Substitutions in a minibinder against Deinococcus orotate phosphoribosyltransferase

Target, Deinococcus orotate phosphoribosyltransferase: MPDQFRTAIADVLPSAEAVHERLAVLSNRDRLNVAEFFSGALPDVDVLIATPGAEALSHDLGALRGIPSVKVTSLAGHWTLVGSALHHPGDIRAARGPVRAAVISLELLAGQAEVAATVLATRRDWDVVAVAAAIERTDAAGHVHLSLLGVPVLTPVMLAGTPRGLVFERRIPHSA

Starting binder: MTNKEILKLFLKLVKKYKNAELYVYPDDDDDDDNLVIRDYFPGDKDRYFELKFFGLKLILKIK

Folding the sequences together gives this model.
């Protein structure tokens, strides 16, 4: 559990706007706290794919794991993978089988960037083995959309929407 | 076909047609019907498959 990060989120609940603002200016300490959690919890992967806003988190995780980080972006009106590692032979290497990837996000909402990353990775014969999101919104559809792709979500912080704003979720997992 | 099966089929097409162009567009059209893959072959133009998926439009253009 990334306790420092969780505390930083707790300090701004129940405001969804304040959570978004905190994520946009996440301190180096809190970001590293999340990266360390993901480094301990993710399966072995060969490459990280950052969604918009998660570039620094993905970079920190990549430094901890010794693996490259690329990103997905919707510049020019469509989603693309970008990153120098995509253009240098040998920068992205799998010991066995296809390249394994994790998609890294700050906040999983509807999951469009995360699904786009998974589809674009599939185009490259990469196997997306997880989406790691610092926050999952359990009142949004992102988890459901990723389950249609067979991609599990790893998250240390689940937030639910209520009439009075966001609260920490205590969720019992449901079978798909 | 279920939505899961339709999405898996589209991903199989993405893998099958390695020389095809893949486009992933943001799509603000709020269509909440079941997923459908559309197959277009307009005359002498390239064939393409289209899938709308909850805020995304996926186009696989086969040359």
């Amino acid at each position: 559990m990334p306790d420092q990060f969780r505390t930083a989120i707790a300090d701004v609940l129940p405001s969804a706007e304040a959570v978004h603002e905190r994520l946009a200016v996440l301190s180096n300490r809190d970001r590293l706290n999340v990266a360390e959690f993901f480094s301990g919890a993710l399966p072995d992967v060969d490459v990280l794919i950052a969604t918009p806003g998660a570039e620094a988190l993905s970079h920190d995780l990549g430094a901890l794991r010794g693996i490259p980080s690329v990103k997905v972006t919707s510049l020019a009106g469509h989603w693309t993978l970008v990153g120098s590692a995509l253009h240098h032979p040998g920068d992205i290497r799998a010991a066995r089988g296809p390249v394994r990837a994790a998609v890294i996000s700050l906040e999983l909402l509807a999951g469009q960037a995360e699904v786009a990353a998974t589809v674009l990775a599939t185009r490259r014969d990469w196997d997306v083995v997880a989406v790691a999101a610092a926050i999952e919104r359990t009142d949004a559809a992102g988890h459901v959309h990723l389950s249609l792709l067979g991609v599990p979500v790893l998250t240390p912080v689940m937030l639910a929407g209520t009439p009075r704003g966001l609260v920490f979720e205590r969720r019992i997992p449901h079978s798909a | 076909m279920t939505n899961k099966e339709i999405l898996k089929l589209f991903l199989k097409l993405v893998k099958k047609y390695k020389n095809a162009e893949l486009y992933v567009y943001p799509d603000d059209d709020d269509d909440d019907d079941n997923l459908v893959i559309r197959d277009y072959f307009p005359g002498d133009k390239d064939r393409y498959f289209e899938l709308k998926f909850f805020g995304l439009k996926l186009i696989l253009k086969i040359k």

All structures and outcomes here come from computer prediction, and none has been confirmed by experiment.

1. Q: What happens when the starting binder takes K18→N in a loop and V24→Y, Y25→L and P26→V in its first strand?

A: The mutant is strongly disfavored by the calculation, and the start remains the working design. No reliable complex emerges. Originally, K18 forms a salt bridge with target D125, Y25 and P26 lie against target H78 and W79, and V24 shares a backbone hydrogen bond with W79 while touching target A116 and L120. Tyrosine may be too bulky there, but any of these substitutions could be responsible.

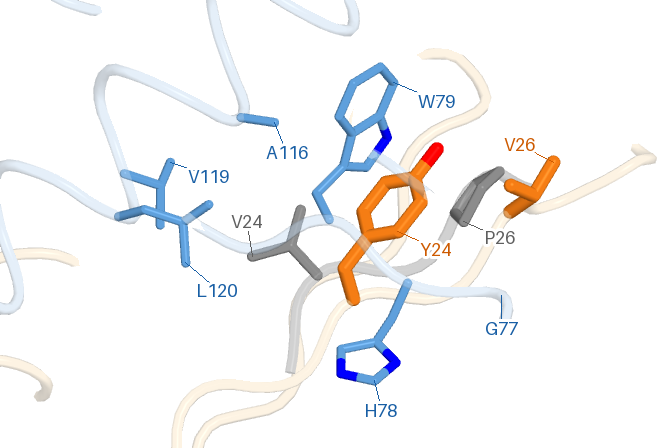
V24→Y and P26→V overlaid on the earlier pose near target H78, W79 and A116, with old side chains gray, new ones orange and target residues blue. Here and below, any dashes link polar atoms that lie close in one sampled model; the text follows the consensus of the predictions, so the two can differ.

2. Q: How does F53→V, in the binder's third strand, fare?

A: It is computed to be neutral and is not adopted. F53 rests against target V115, H145 and L148, whereas valine makes no lasting contact. Binder V14 gains target T122 and binder F54 gains V115, which may compensate for the lost ring.

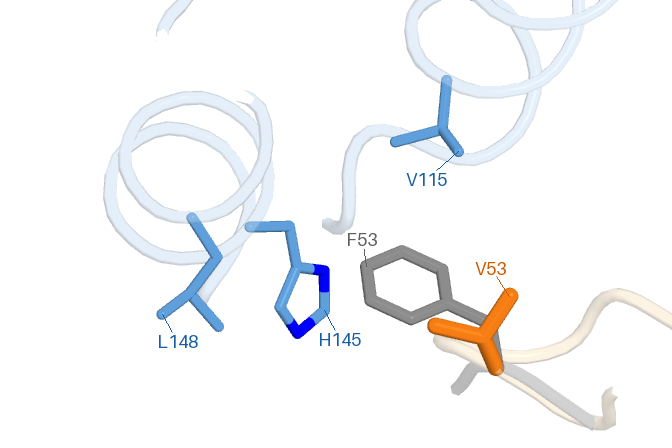
F53→V with target V115, H145 and L148.

3. Q: What does K63→R do at the binder's C-terminus?

A: It underperforms in silico, so lysine stays. Both side chains are positively charged and neither holds a contact with the target, so the contacts do not explain the result.

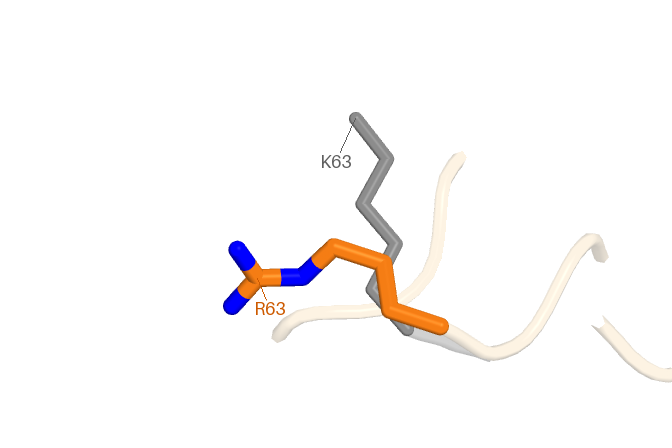
K63→R, with no target residue near enough to show.

4. Q: What follows from K4→A in the binder's first helix, E21→Q and L22→P in its first strand, and L56→F in a loop?

A: Binding is predicted to be severely impaired, and the set is dropped. The mutant cannot be placed reliably. In the working design, K4 touches target L148, L22 covers target V119, L120 and R123, and L56 meets target Q112, V115 and A116. Proline lacks a backbone NH and suits strands poorly, making L22→P a plausible but untested cause.

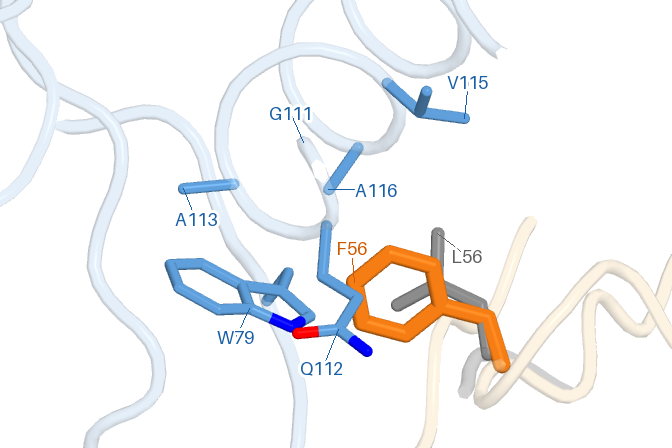
L56→F overlaid on the earlier pose near target Q112, V115 and A116.

5. Q: How does the binder respond to L11→M in its first helix, together with E21→T, F53→R and L56→V?

A: It underperforms badly in silico, and none is kept. M11 preserves contact with target V119 and T122, and T21 reaches target H78. However, R53 only grazes target H145 and L148, and V56 leaves target Q112, V115 and A116 for H145. The binder shifts, and its backbone bond to target W79 passes from V24 to L22. Poorer coverage of the target's nonpolar surface may contribute.

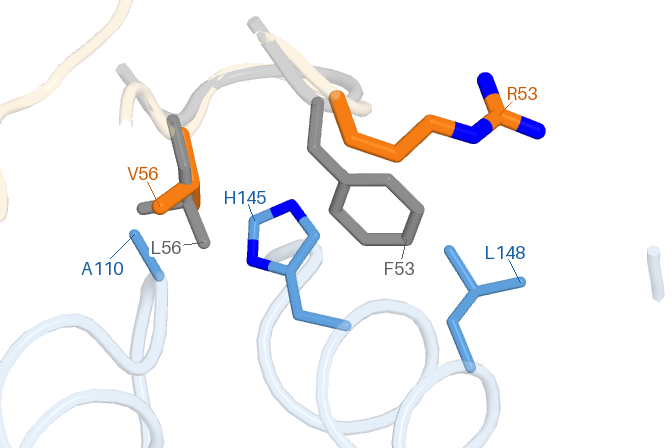
L56→V and F53→R near target A110, H145 and L148, with the old binder overlaid on the new pose.

6. Q: What comes of D33→L in the binder's second strand?

A: The calculation favors it, and this mutant becomes the working design. Neither side chain has a stable target contact, so the effect appears indirect, perhaps because leucine suits a strand better and removes a charge from an acidic stretch. The binder repositions: its V14 gains target V119, its E21 gains target H78, and K15 replaces K18 as the salt-bridge partner of target D125.

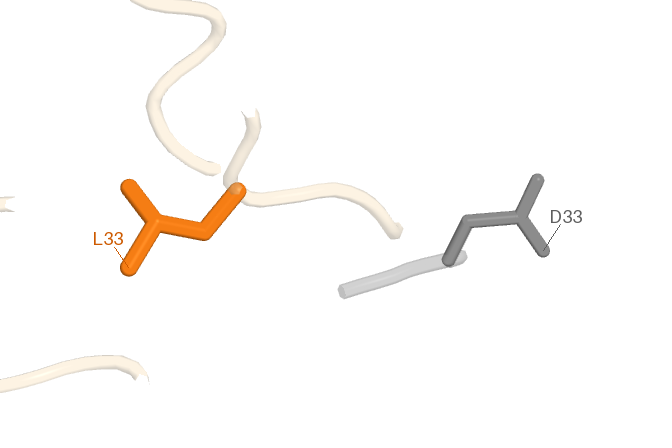
D33→L, with the old binder overlaid on the new pose and no target residue near enough to show.

7. Q: What if the binder takes K15→Q in its first helix, along with E21→G, F53→A and F54→M?

A: The combination is computed to be highly unfavorable and is discarded. Q15 hydrogen-bonds to target D125 and the T122 backbone, but cannot form a salt bridge. G21 nearly loses target H78. A53 and M54 give up the contacts both phenylalanines made with target H145 and L148. Binder L33 now reaches target Q112 and V115, which apparently cannot offset the combined losses.

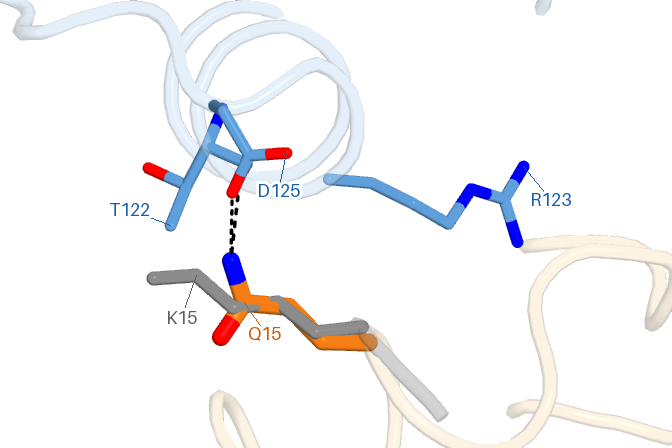
K15→Q with target T122, R123 and D125.

8. Q: What is the effect of V14→K in the binder's first helix, combined with K18→R, F53→Y and F54→L?

A: The calculation strongly disfavors them, leaving the working design unchanged. With no trustworthy complex, only the old contacts offer clues. V14 sits against target V119 and R123, where lysine would bring a positive charge beside a nonpolar side chain and an arginine. The substitutions at 53 and 54 could also disturb contacts with target H145 and L148.

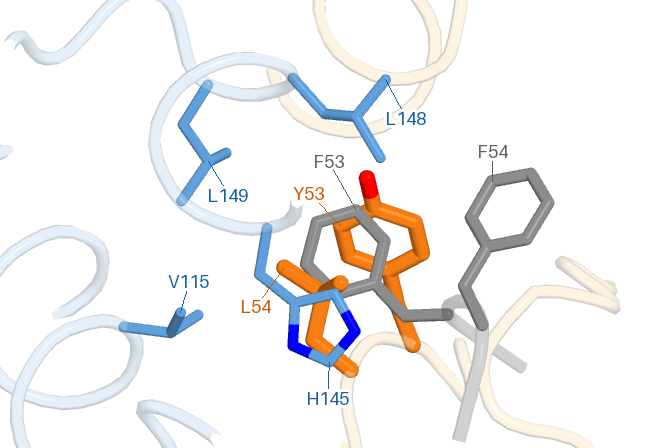
F53→Y and F54→L with target V115, H145, L148 and L149.

9. Q: How do K18→Q, A20→K, E21→V and V24→I, in the binder's loop and first strand, turn out?

A: They are predicted to impair binding sharply and are not carried forward. Local contacts explain little: Q18 and K20 still hydrogen-bond to target R123, V21 keeps target H78, and I24 keeps its backbone bond to target G77 while adding V115. Elsewhere, binder K15, L22 and L58 lose target T122, A116 and V115 respectively, suggesting a poorer overall fit.

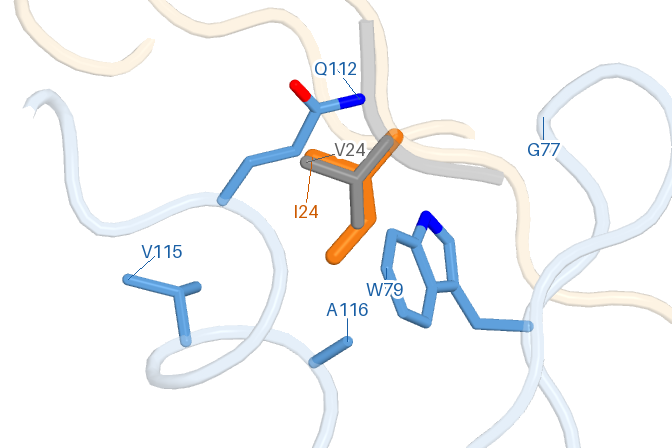
V24→I with target G77, W79, Q112, V115 and A116.

10. Q: What about K18→P, A20→G and L56→D in the binder's loops, with F53→L in its third strand?

A: This mutant outperforms the working design in silico and replaces it. P18 loses the hydrogen bond to target R123, while G20 keeps its own through the backbone. L53 retains target H145 and L148, and D56 withdraws from target Q112, V115 and H145. As the binder shifts, its F10 gains target V119, L11 regains target T122, and V24 forms a backbone hydrogen bond to target Q112. Proline and glycine may reshape the loop helpfully, though no substitution can be credited alone.

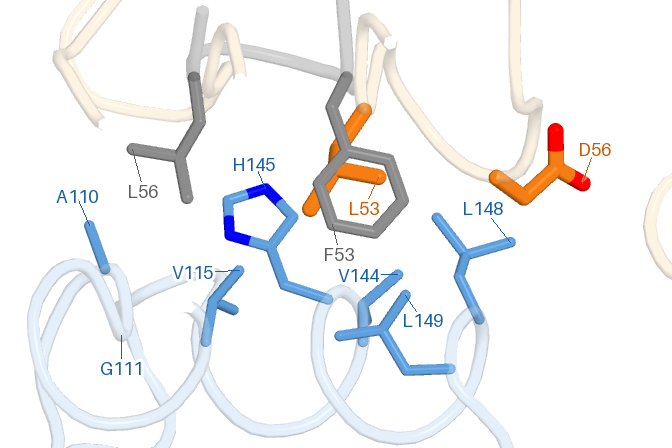
F53→L and L56→D near target V115, V144, H145 and L148.

11. Q: Where do N3→K in the binder's first helix and L22→S, Y23→F and Y25→F in its first strand lead?

A: The mutant underperforms by a wide margin in silico and is set aside. S22 keeps the backbone bond to target W79 but loses leucine's contacts with target A116, V119 and L120. F23 holds target H78 but loses G77, while positions 3 and 25 remain peripheral. A small polar serine on that nonpolar patch is the likeliest problem, although it is not tested separately.

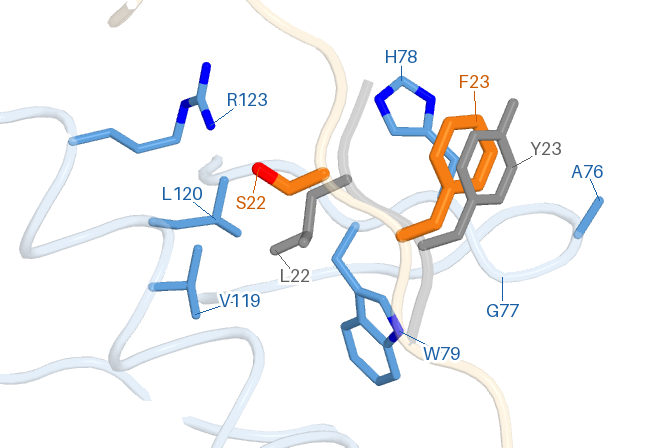
L22→S and Y23→F near target G77, H78, W79, V119 and L120.

12. Q: What does L53→V do in the binder's third strand?

A: It is predicted to impair binding, so leucine stays. The shorter valine touches target H145 but misses L148, and binder L33 loses target A110 and Q112. Since valine is neutral in the starting binder, the cost seems to depend on the pose and neighboring residues.

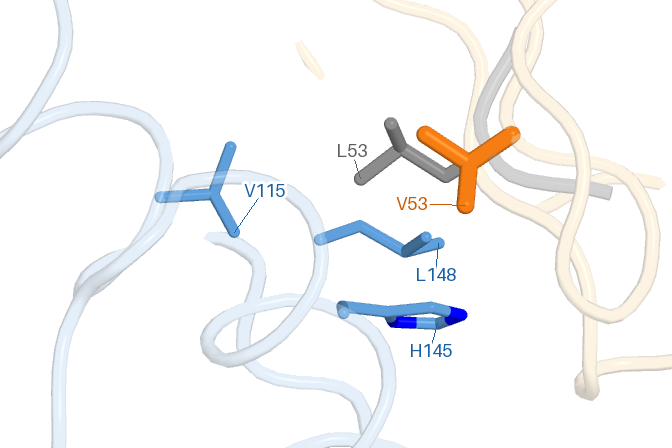
L53→V with target V115, H145 and L148.

13. Q: How does a binder with L7→K and K15→R in its first helix, E21→Q, and L58→Q in its fourth strand compare?

A: It is disfavored by the calculation and is not retained. Contacts largely persist: K7 meets target L149, R15 keeps the salt bridge to target D125, Q21 meets target H78, and Q58 touches target L148 and hydrogen-bonds to its backbone. Polar side chains at 7 and 58 may simply be poorer partners for those leucines.

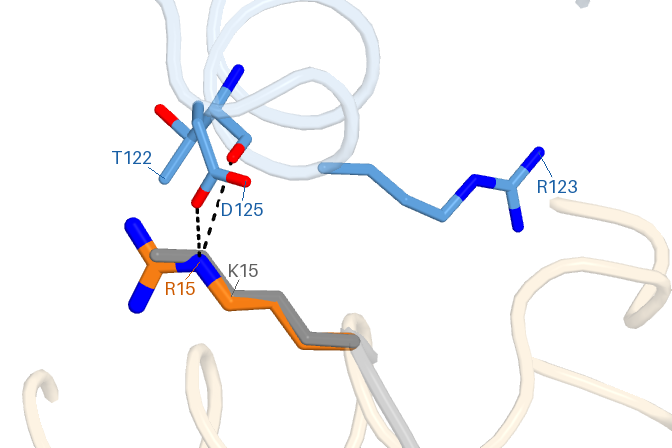
K15→R with target T122, R123 and D125.

14. Q: What results from R38→Y in the binder's second strand?

A: Predicted binding is essentially unchanged, and arginine stays. Neither residue engages the target consistently, which may be why trading a charge for an aromatic ring matters so little.

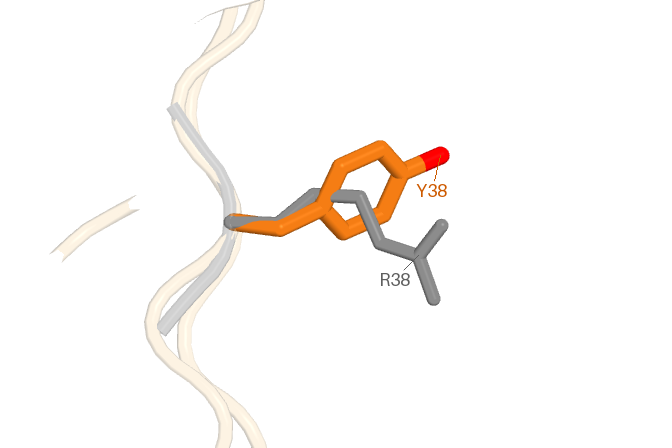
R38→Y, with no target residue near enough to show.

15. Q: How does D32→V, in a binder loop, perform?

A: The calculation shows no real preference, so the working design stands. Both residues only brush target H145. Binder L53 loses target L148 without an evident penalty, suggesting that this contact alone is not decisive.

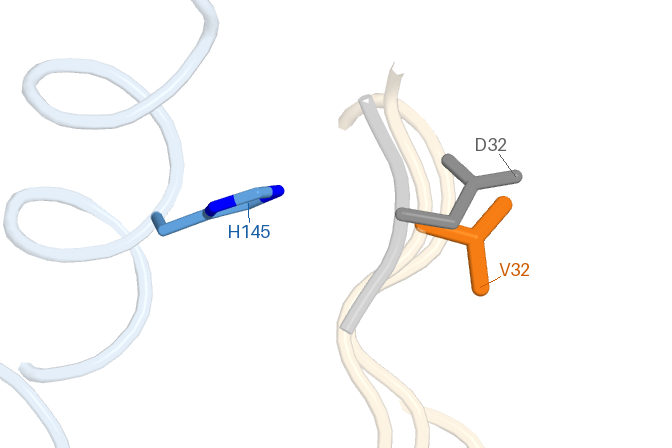
D32→V with target H145.

16. Q: What happens when the binder takes P18→I and D32→Y in its loops, and L22→A and L53→I in its strands?

A: The set is computed to be very unfavorable and is dropped. No dependable complex is obtained. P18 and D32 barely reach the target, whereas L53 contacts target H145 and L148, and L22 covers target A116, V119 and L120. Alanine is probably too small to cover that patch, though the other substitutions may contribute.

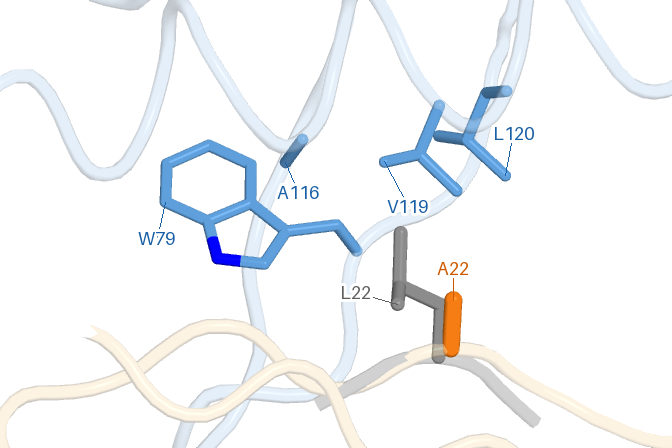
L22→A with target W79, A116, V119 and L120.

The best design overall is mutant 10, which carries K18→P, A20→G, D33→L, F53→L and L56→D and outperforms the start in silico, with a confidently predicted interface.

Final binder: MTNKEILKLFLKLVKKYPNGELYVYPDDDDDDLNLVIRDYFPGDKDRYFELKLFGDKLILKIK

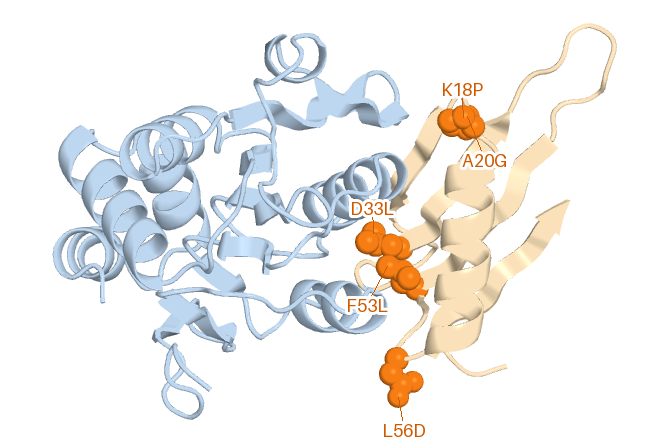
The final complex, with the target pale blue, the binder pale orange and side chains that differ from the start as orange spheres.

The predictions favor a binder that covers this target's helices with nonpolar side chains. Binder L22 lies on target A116, V119 and L120, with binder F10, L11 and V14 covering V119, T122 and R123. Binder L33 and L35 meet target V115, while leucines at 7, 53 and 58 serve target H145, L148 and L149.

Around this surface, the favored design places its first strand along target G77, H78 and W79, with valine at 24. Its backbone hydrogen-bonds to target W79 through L22, Q112 through V24, R123 through G20 and H145 through D31. A positive side chain at binder position 15 pairs with target D125.

The predictions argue against valine at 53 in this pose and arginine at 63. They also caution against small residues or proline at 22, and against charged or polar residues at 7, 14 and 58, although these appear only alongside other substitutions.